The starting design is a nanobody (VHH) modelled against an HTH cro/C1-type domain-containing protein. All structures and outcomes here are in silico predictions, reflecting how a model judges the interface, and none has been measured.

Target sequence: MSKKTIKVSELPTFDPARYLRDDKDIAAYLTQVIEDGDFSELAQALGVAARARGMTQIAETTGIGRESLYKALRAGASPRFDTIAKVCKALGVRLVVQAKHPA

Starting nanobody sequence: QVQLVESGGGLVQPGGSLRLSCAASGRIFGLYIINWVRQPPGKGLEWVSGILNLRGTTTYADSVEGRFTIIRDNDKKMVYLQMTSLKTEDTAVYYCARTELYSDTLDYEGQGTQVTVSS

In silico complex, binder last:
Amino acid sequence: MSKKTIKVSELPTFDPARYLRDDKDIAAYLTQVIEDGDFSELAQALGVAARARGMTQIAETTGIGRESLYKALRAGASPRFDTIAKVCKALGVRLVVQAKHPA
Amino acid sequence: QVQLVESGGGLVQPGGSLRLSCAASGRIFGLYIINWVRQPPGKGLEWVSGILNLRGTTTYADSVEGRFTIIRDNDKKMVYLQMTSLKTEDTAVYYCARTELYSDTLDYEGQGTQVTVSS
């Protein structure tokens, strides 16, 4: 059987942000993106988490305009690290560095 | 690779119940949402319900909330859609599909399972 693909934009009631209910979900999601994904996807992942929390609330907490946040956190964006840090703080998560274990 | 195969469709009267099954085979990995998507006769695909593979969070389209329940059984590698209070507008081919949280696409491979709700 052939694999078939549907664009999410063609399914208007589907919203993956509804799966990020609390700070623990957001922390687990962002951690998994960093560990298994490409760092270039981090901006988009932060955008997903910000929508789950409410973009207006994130804008107020960070002091970044809503339109600037949408642009900074979309696929292919390269936001400054201070923007990333502010968004993480507003999401109720913190970034930590750990020594890497042998795999 | 993950392969998803649907089963359990049939003919049922309005107000009846039916349980659809989605068997996952192959390697299961990552942050997938496993979804039920349906195609009513002569219409496009509609999203019905989803469950996040990692934490078991469930969501439903408004049209089915309160009537349908998505259930995951990790031991059996199965996802179910328990349908109750079925209506004629629930008549459709039901597909099991997967997507990742940050993906803009859903993937499905099965031929679907037909649900017909008719007096």

Residues are numbered sequentially along each chain, not by an antibody scheme. The binder's CDR3 loop runs beside the target's N-terminal strand, where binder Asp104, Leu106 and Tyr108 form backbone hydrogen bonds with target Val8, Ile6 and Lys4, respectively. Binder Ile33, Trp47, Leu52, Thr59 and Leu101 cover a largely hydrophobic surface that includes target Leu11, Phe14 and Tyr19. On the target's helices, binder Leu31 rests against Tyr29 and Gln32, and binder Arg55 forms a salt bridge with Asp25.

Each variant is compared with the parent sequence, meaning the best design up to that point.

## Variant 1: Y102F

Y102F makes no appreciable difference in silico, so the parent sequence stays. In CDR3, binder Tyr102 lies against target Glu41 and has a backbone hydrogen bond with Gln44. Phenylalanine lacks the hydroxyl and instead meets the nonpolar target residues Ala17 and Val48. The two arrangements may be of similar value.

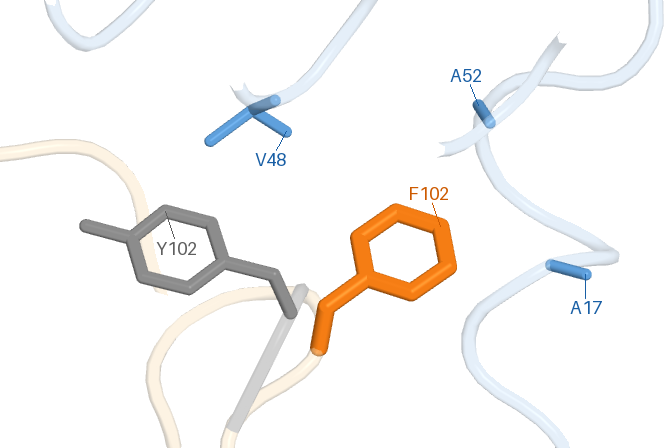
Y102F near target Ala17, Val48 and Ala52, with the old binder laid onto the new pose, the old side chain in gray, the new one in orange and target residues in blue. Here and below, any dashes link polar atoms that lie close in one sampled model; a bond that most other predictions lack is treated as absent in the text.

## Variant 2: L31T

L31T outperforms the parent sequence in silico and is carried forward. This CDR1 position contacts target Tyr29 and Gln32 both before and after, so its partners alone do not explain the gain. A smaller, partly polar side chain may be a better match for the glutamine amide and tyrosine ring.

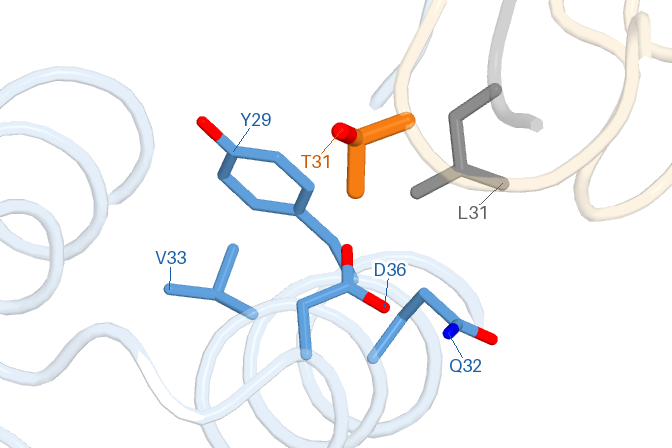
L31T beside target Tyr29, Gln32, Val33 and Asp36.

## Variant 3: R55E

The predicted effect of R55E is negative, and arginine is retained. In CDR2, binder Arg55 lies along target Lys24, Asp25 and Ala28 and forms a salt bridge with Asp25, although it also sits near the positive charge of target Arg21. Glutamate keeps only the Ala28 contact. Elsewhere, binder Ile33 loses target Phe14 and binder Thr105 loses target Lys7. The pairing with Asp25 appears to be worth more than any relief from repulsion by Arg21.

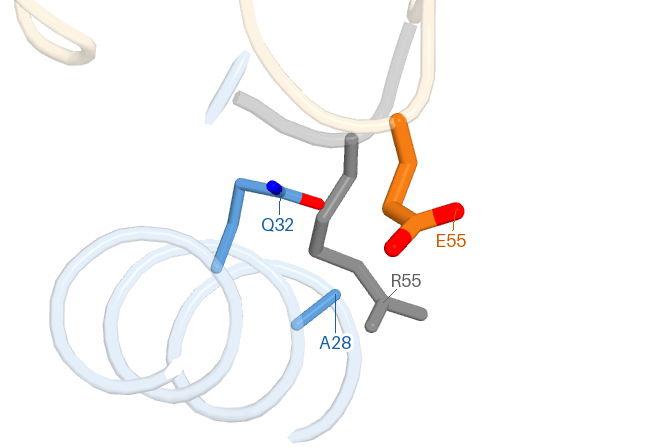
R55E with target Ala28 and Gln32, the old binder overlaid on the new pose.

## Variant 4: L101A

L101A is expected to hurt greatly and is dropped. Binder Leu101 reaches from CDR3 into a cluster formed by target Pro16, Tyr19, Leu20 and Tyr29, whereas alanine only grazes Pro16, Tyr29 and Val48. The backbone hydrogen bond from binder Tyr60 to target Arg18 also disappears, as does the contact of binder Thr105 with target Lys7. A lone methyl group probably leaves this hydrophobic site underfilled.

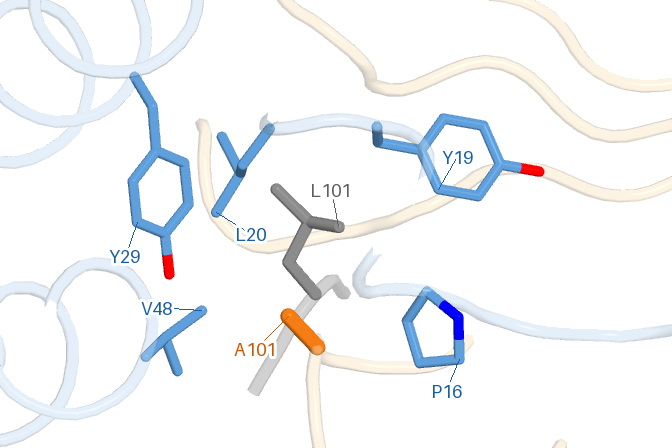
L101A among target Pro16, Tyr19, Leu20, Tyr29 and Val48.

## Variant 5: T105I

T105I is predicted to be neutral and is not adopted. Threonine and isoleucine at this CDR3 position both lie against Lys7 on the target's strand. Both are beta-branched and suit an extended backbone, and the extra hydrophobic surface of isoleucine finds no new partner.

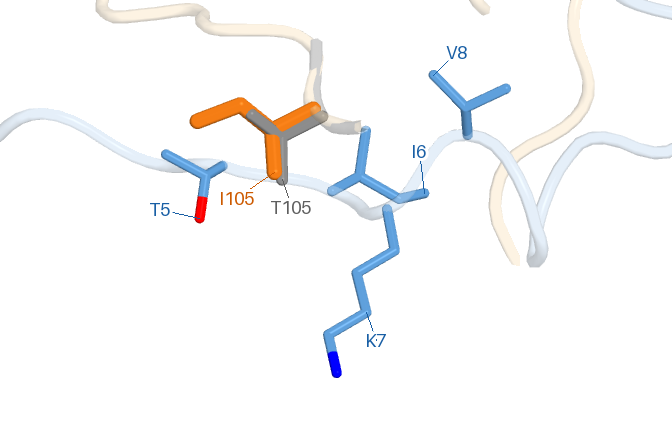
T105I alongside target Thr5, Ile6, Lys7 and Val8.

## Variant 6: D104E

With D104E, the prediction is essentially unchanged, and the parent sequence stands. Binder position 104 keeps its backbone hydrogen bond with target Val8, though neighbouring Thr105 loses contact with target Lys7. Because the bond joins main-chain atoms, it plausibly tolerates a slightly longer acidic side chain.

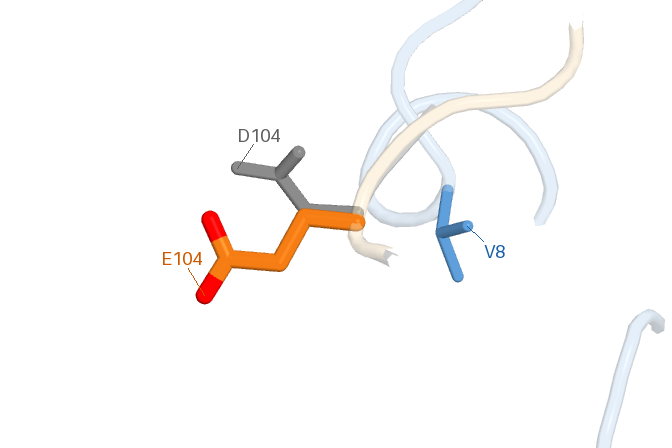
D104E next to target Val8.

## Variant 7: T59W

T59W underperforms in silico and is set aside. Binder Thr59, just after CDR2, touches target Arg18 and Tyr19 and hydrogen-bonds to Tyr19. Tryptophan still touches Tyr19 but gives up that bond and the Arg18 contact. Binder Tyr60 also loses its backbone bond to Arg18, while binder Thr31 and Arg55 lose target Gln32 and Lys24, respectively. The bulky indole seems to disturb a close fit that a small polar residue allows.

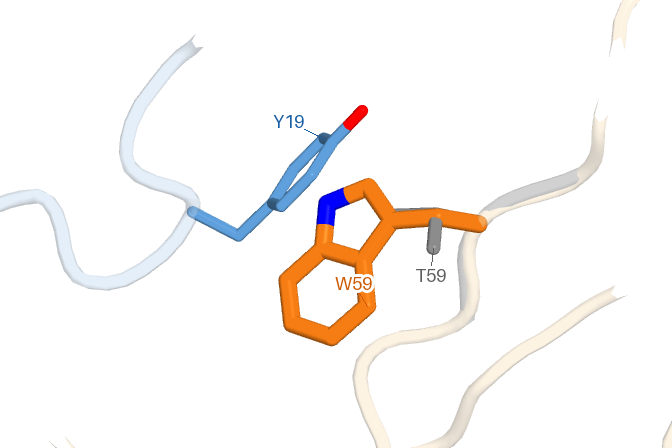
T59W against target Tyr19, with the old binder superimposed on the new pose.

## Variant 8: I33V

I33V is expected to help, and it joins the parent sequence. At the end of CDR1, binder Ile33 contacts target Phe14 and Tyr19, while the shorter valine contacts only Tyr19. A salt bridge appears elsewhere, between binder Arg27 and target Asp36. Trimming the side chain may let the loop settle differently, so that a local loss of contact accompanies a better overall fit.

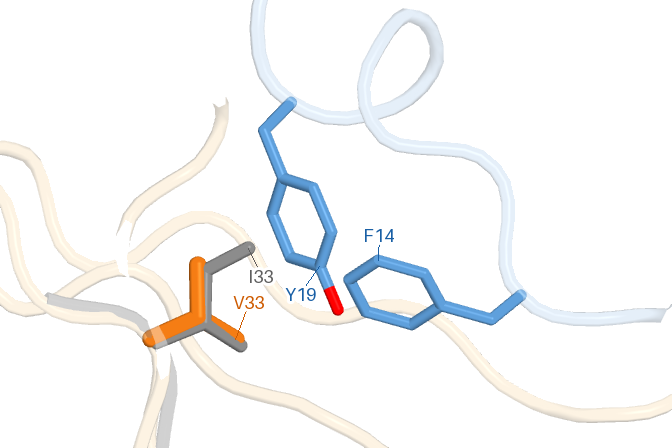
I33V with target Phe14 and Tyr19.

## Variant 9: L106F

L106F has a positive predicted effect and is kept alongside L31T and I33V. In the parent sequence, binder Leu106 makes a backbone hydrogen bond with target Ile6 and leans on Leu11. Phenylalanine preserves the bond and spans target Val8, Leu11 and Phe14, suggesting that the ring fills this hydrophobic patch more completely. Nearby, binder Val37 gains contact with target Leu11, binder Tyr108 gains target Thr5, and binder Thr105 switches from target Lys7 to Thr5.

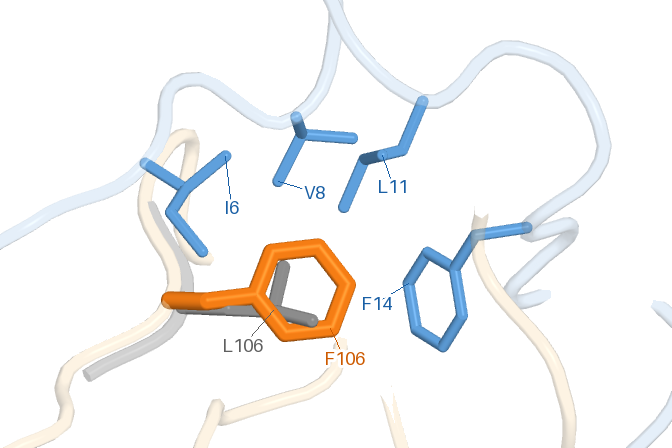
L106F among target Ile6, Val8, Leu11 and Phe14.

## Variant 10: L101I

L101I underperforms by a wide margin in silico, so leucine stays. Binder Leu101 sits among target Pro16, Tyr19, Leu20 and Tyr29, but the isoleucine variant cannot be placed reliably, leaving no new contacts to interpret. The two residues are the same size and differ in where they branch. Together with L101A, this suggests that the site depends on shape as well as hydrophobic bulk.

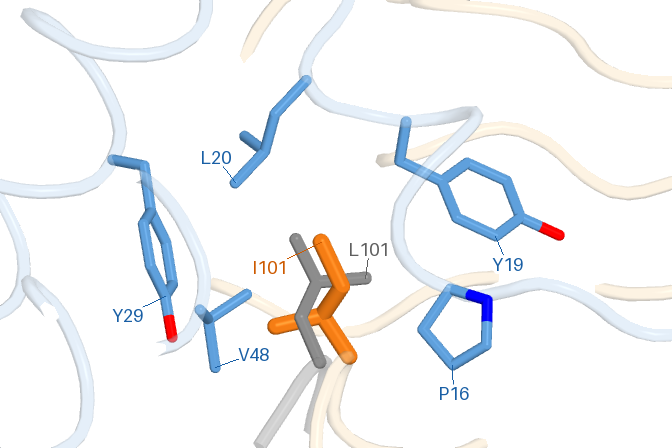
L101I with target Pro16, Tyr19, Leu20, Tyr29 and Val48.

## Variant 11: T105E

T105E comes out level with the parent sequence in silico and is not carried forward. Glutamate keeps threonine's contact with target Thr5 and adds a salt bridge to target Lys7, which now also pairs with binder Asp104. These additions bring no clear predicted benefit, perhaps because exposed charges already interact well with water.

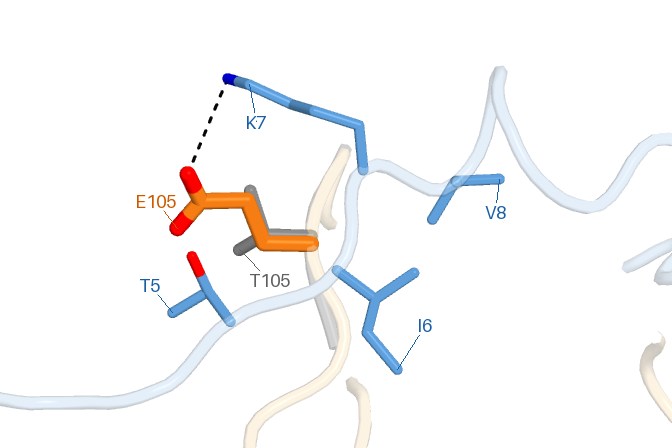
T105E along target Thr5, Ile6, Lys7 and Val8.

## Variant 12: R55W

The predicted effect of R55W is strongly negative, and the mutation is discarded. Tryptophan rests on target Ala28 and Tyr29, abandoning arginine's contact with Lys24 and its salt bridge with Asp25.

The wider interface shifts too. Binder Arg27 loses its salt bridge with target Asp36, and binder Thr31 leaves target Gln32 and Val33. Binder Phe29 gains contact with target Glu41, and binder Gly50 and Glu100 gain hydrogen bonds to target Tyr19 and Gln44, respectively. These new interactions apparently fall well short of replacing the old ones.

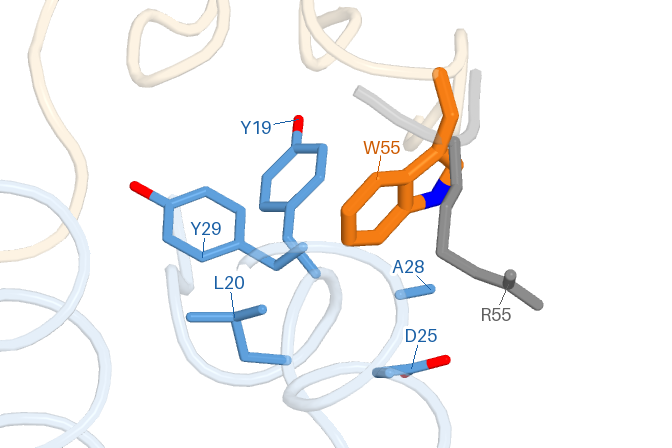
R55W near target Tyr19, Leu20, Asp25, Ala28 and Tyr29, with the old binder laid onto the new pose.

## Variant 13: R55D

R55D is expected to hurt severely, leaving the parent sequence unchanged. Where arginine reaches target Lys24, Asp25 and Ala28, aspartate holds no consistent contact, and the rest of the interface shows the same gains and losses as with R55W. A short acidic side chain could be repelled by Asp25. Since glutamate and uncharged tryptophan also fare poorly, however, the likelier shared cause is the loss of arginine's reach and salt bridge.

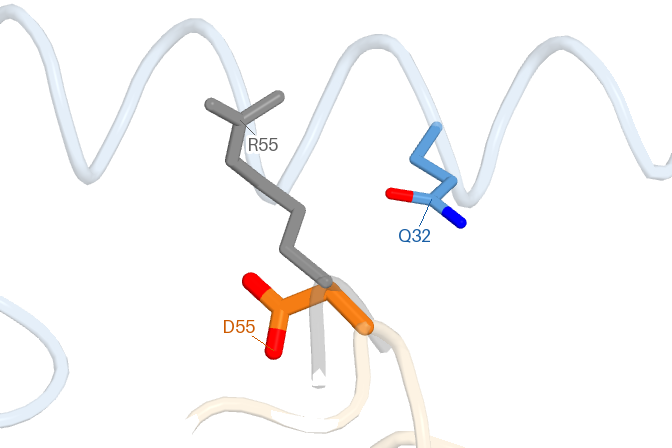
R55D and target Gln32, with the old binder overlaid on the new pose.

## Variant 14: N35Y

N35Y heavily underperforms in silico and is not kept. Binder Asn35, in the framework just after CDR1, only brushes target Phe14 and Tyr19, and tyrosine makes full contact with both. Binder Thr31, however, moves from target Gln32 and Val33 to Ala45, and binder Val37 loses target Leu11. Binder Phe29 and Leu52 pick up target Glu41 and Tyr29, respectively. The large ring may act as a wedge, gaining contacts of its own while pushing the partners out of their preferred alignment.

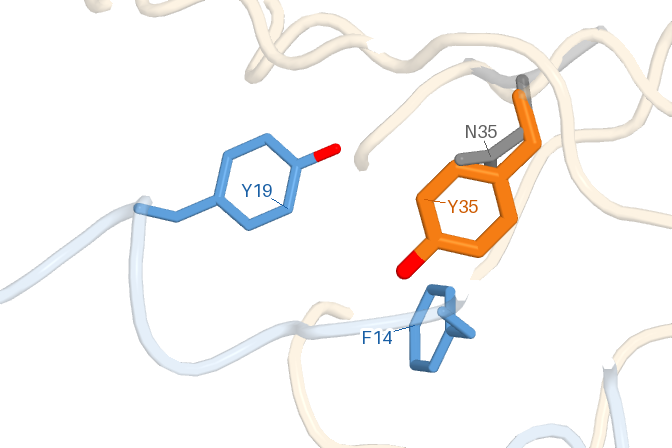
N35Y against target Phe14 and Tyr19, with the old binder superimposed on the new pose.

## Variant 15: L54A

For L54A the predicted effect is negative, so leucine remains. In CDR2, binder Leu54 covers Ala28, Tyr29 and Gln32 on a target helix, and alanine no longer reaches Ala28. CDR1 also rearranges: binder Thr31 trades target Tyr29 and Gln32 for a hydrogen bond to Gln44, binder Phe29 and Gly30 engage target Glu41, and binder Arg27 loses target Asp36. Leucine's bulk may help hold both loops in place on the helix.

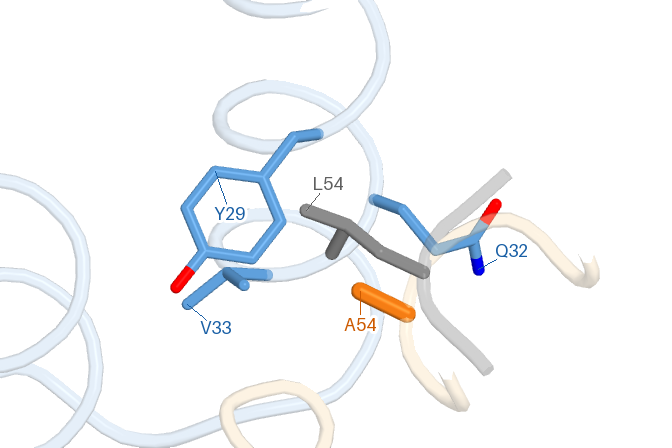
L54A near target Tyr29, Gln32 and Val33, with the old binder laid onto the new pose.

## Variant 16: D104F

D104F is expected to hurt substantially and is left out. Phenylalanine retains aspartate's backbone hydrogen bond with target Val8 and adds packing against Val8, Pro16 and Val48. Elsewhere, binder Arg55 gains a salt bridge to target Asp22, and binder Tyr102 a backbone bond to target Gln44. In exchange, binder Val37 and Leu54 lose target Leu11 and Tyr29, respectively, and binder Thr57 loses its hydrogen bond to target Arg21.

The contacts do not readily explain so large a drop. Given that glutamate is tolerated, the position may favor an acidic group, or the ring may crowd the site used by binder Leu101.

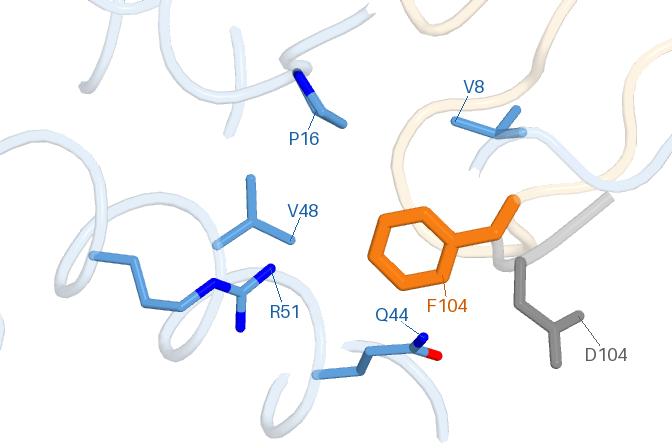
D104F among target Val8, Pro16, Gln44, Val48 and Arg51.

## The resulting design

The best design carries L31T, I33V and L106F. It far outperforms the starting design in silico, and its interface is predicted with moderate confidence.

Final nanobody sequence: QVQLVESGGGLVQPGGSLRLSCAASGRIFGTYVINWVRQPPGKGLEWVSGILNLRGTTTYADSVEGRFTIIRDNDKKMVYLQMTSLKTEDTAVYYCARTELYSDTFDYEGQGTQVTVSS

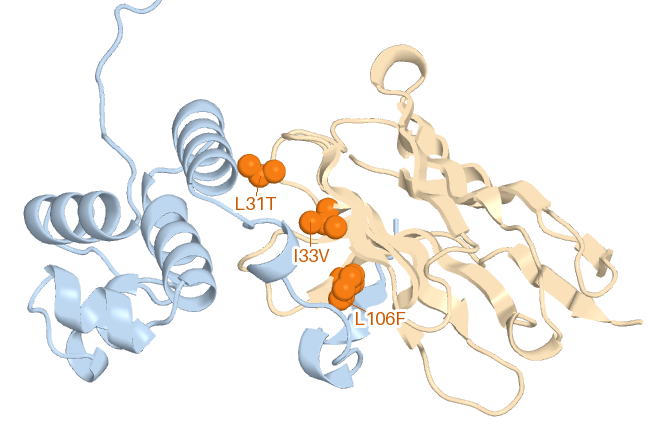
The whole final complex, with the target in pale blue, the binder in pale orange and the side chains that differ from the start as orange spheres.

## What the target wants from a binder

The predictions favor a CDR3 that pairs with the target's N-terminal strand through the backbone of binder positions 104, 106 and 108. Phenylalanine is preferred to leucine at 106, where it covers target Val8, Leu11 and Phe14. Leucine is strongly favored at binder position 101, against target Pro16, Tyr19, Leu20 and Tyr29. On the target's helix, the preferred binder residues are Arg55, paired with target Asp25, and Leu54 beside it.

Compact side chains are favored at binder positions 31, 33, 35 and 59, represented by threonine, valine, asparagine and threonine. There is more freedom at 102, which accepts tyrosine or phenylalanine, and at 105, which accepts threonine, isoleucine or glutamate. Position 104 takes either acidic residue.

The predictions argue against shrinking binder Leu54 or Leu101, moving the branch point of Leu101, replacing Arg55 with an acidic or aromatic residue, and placing large rings at 35, 59 or 104. Added bulk is favored where it appears to fill a hydrophobic patch while leaving the surrounding interface largely in place.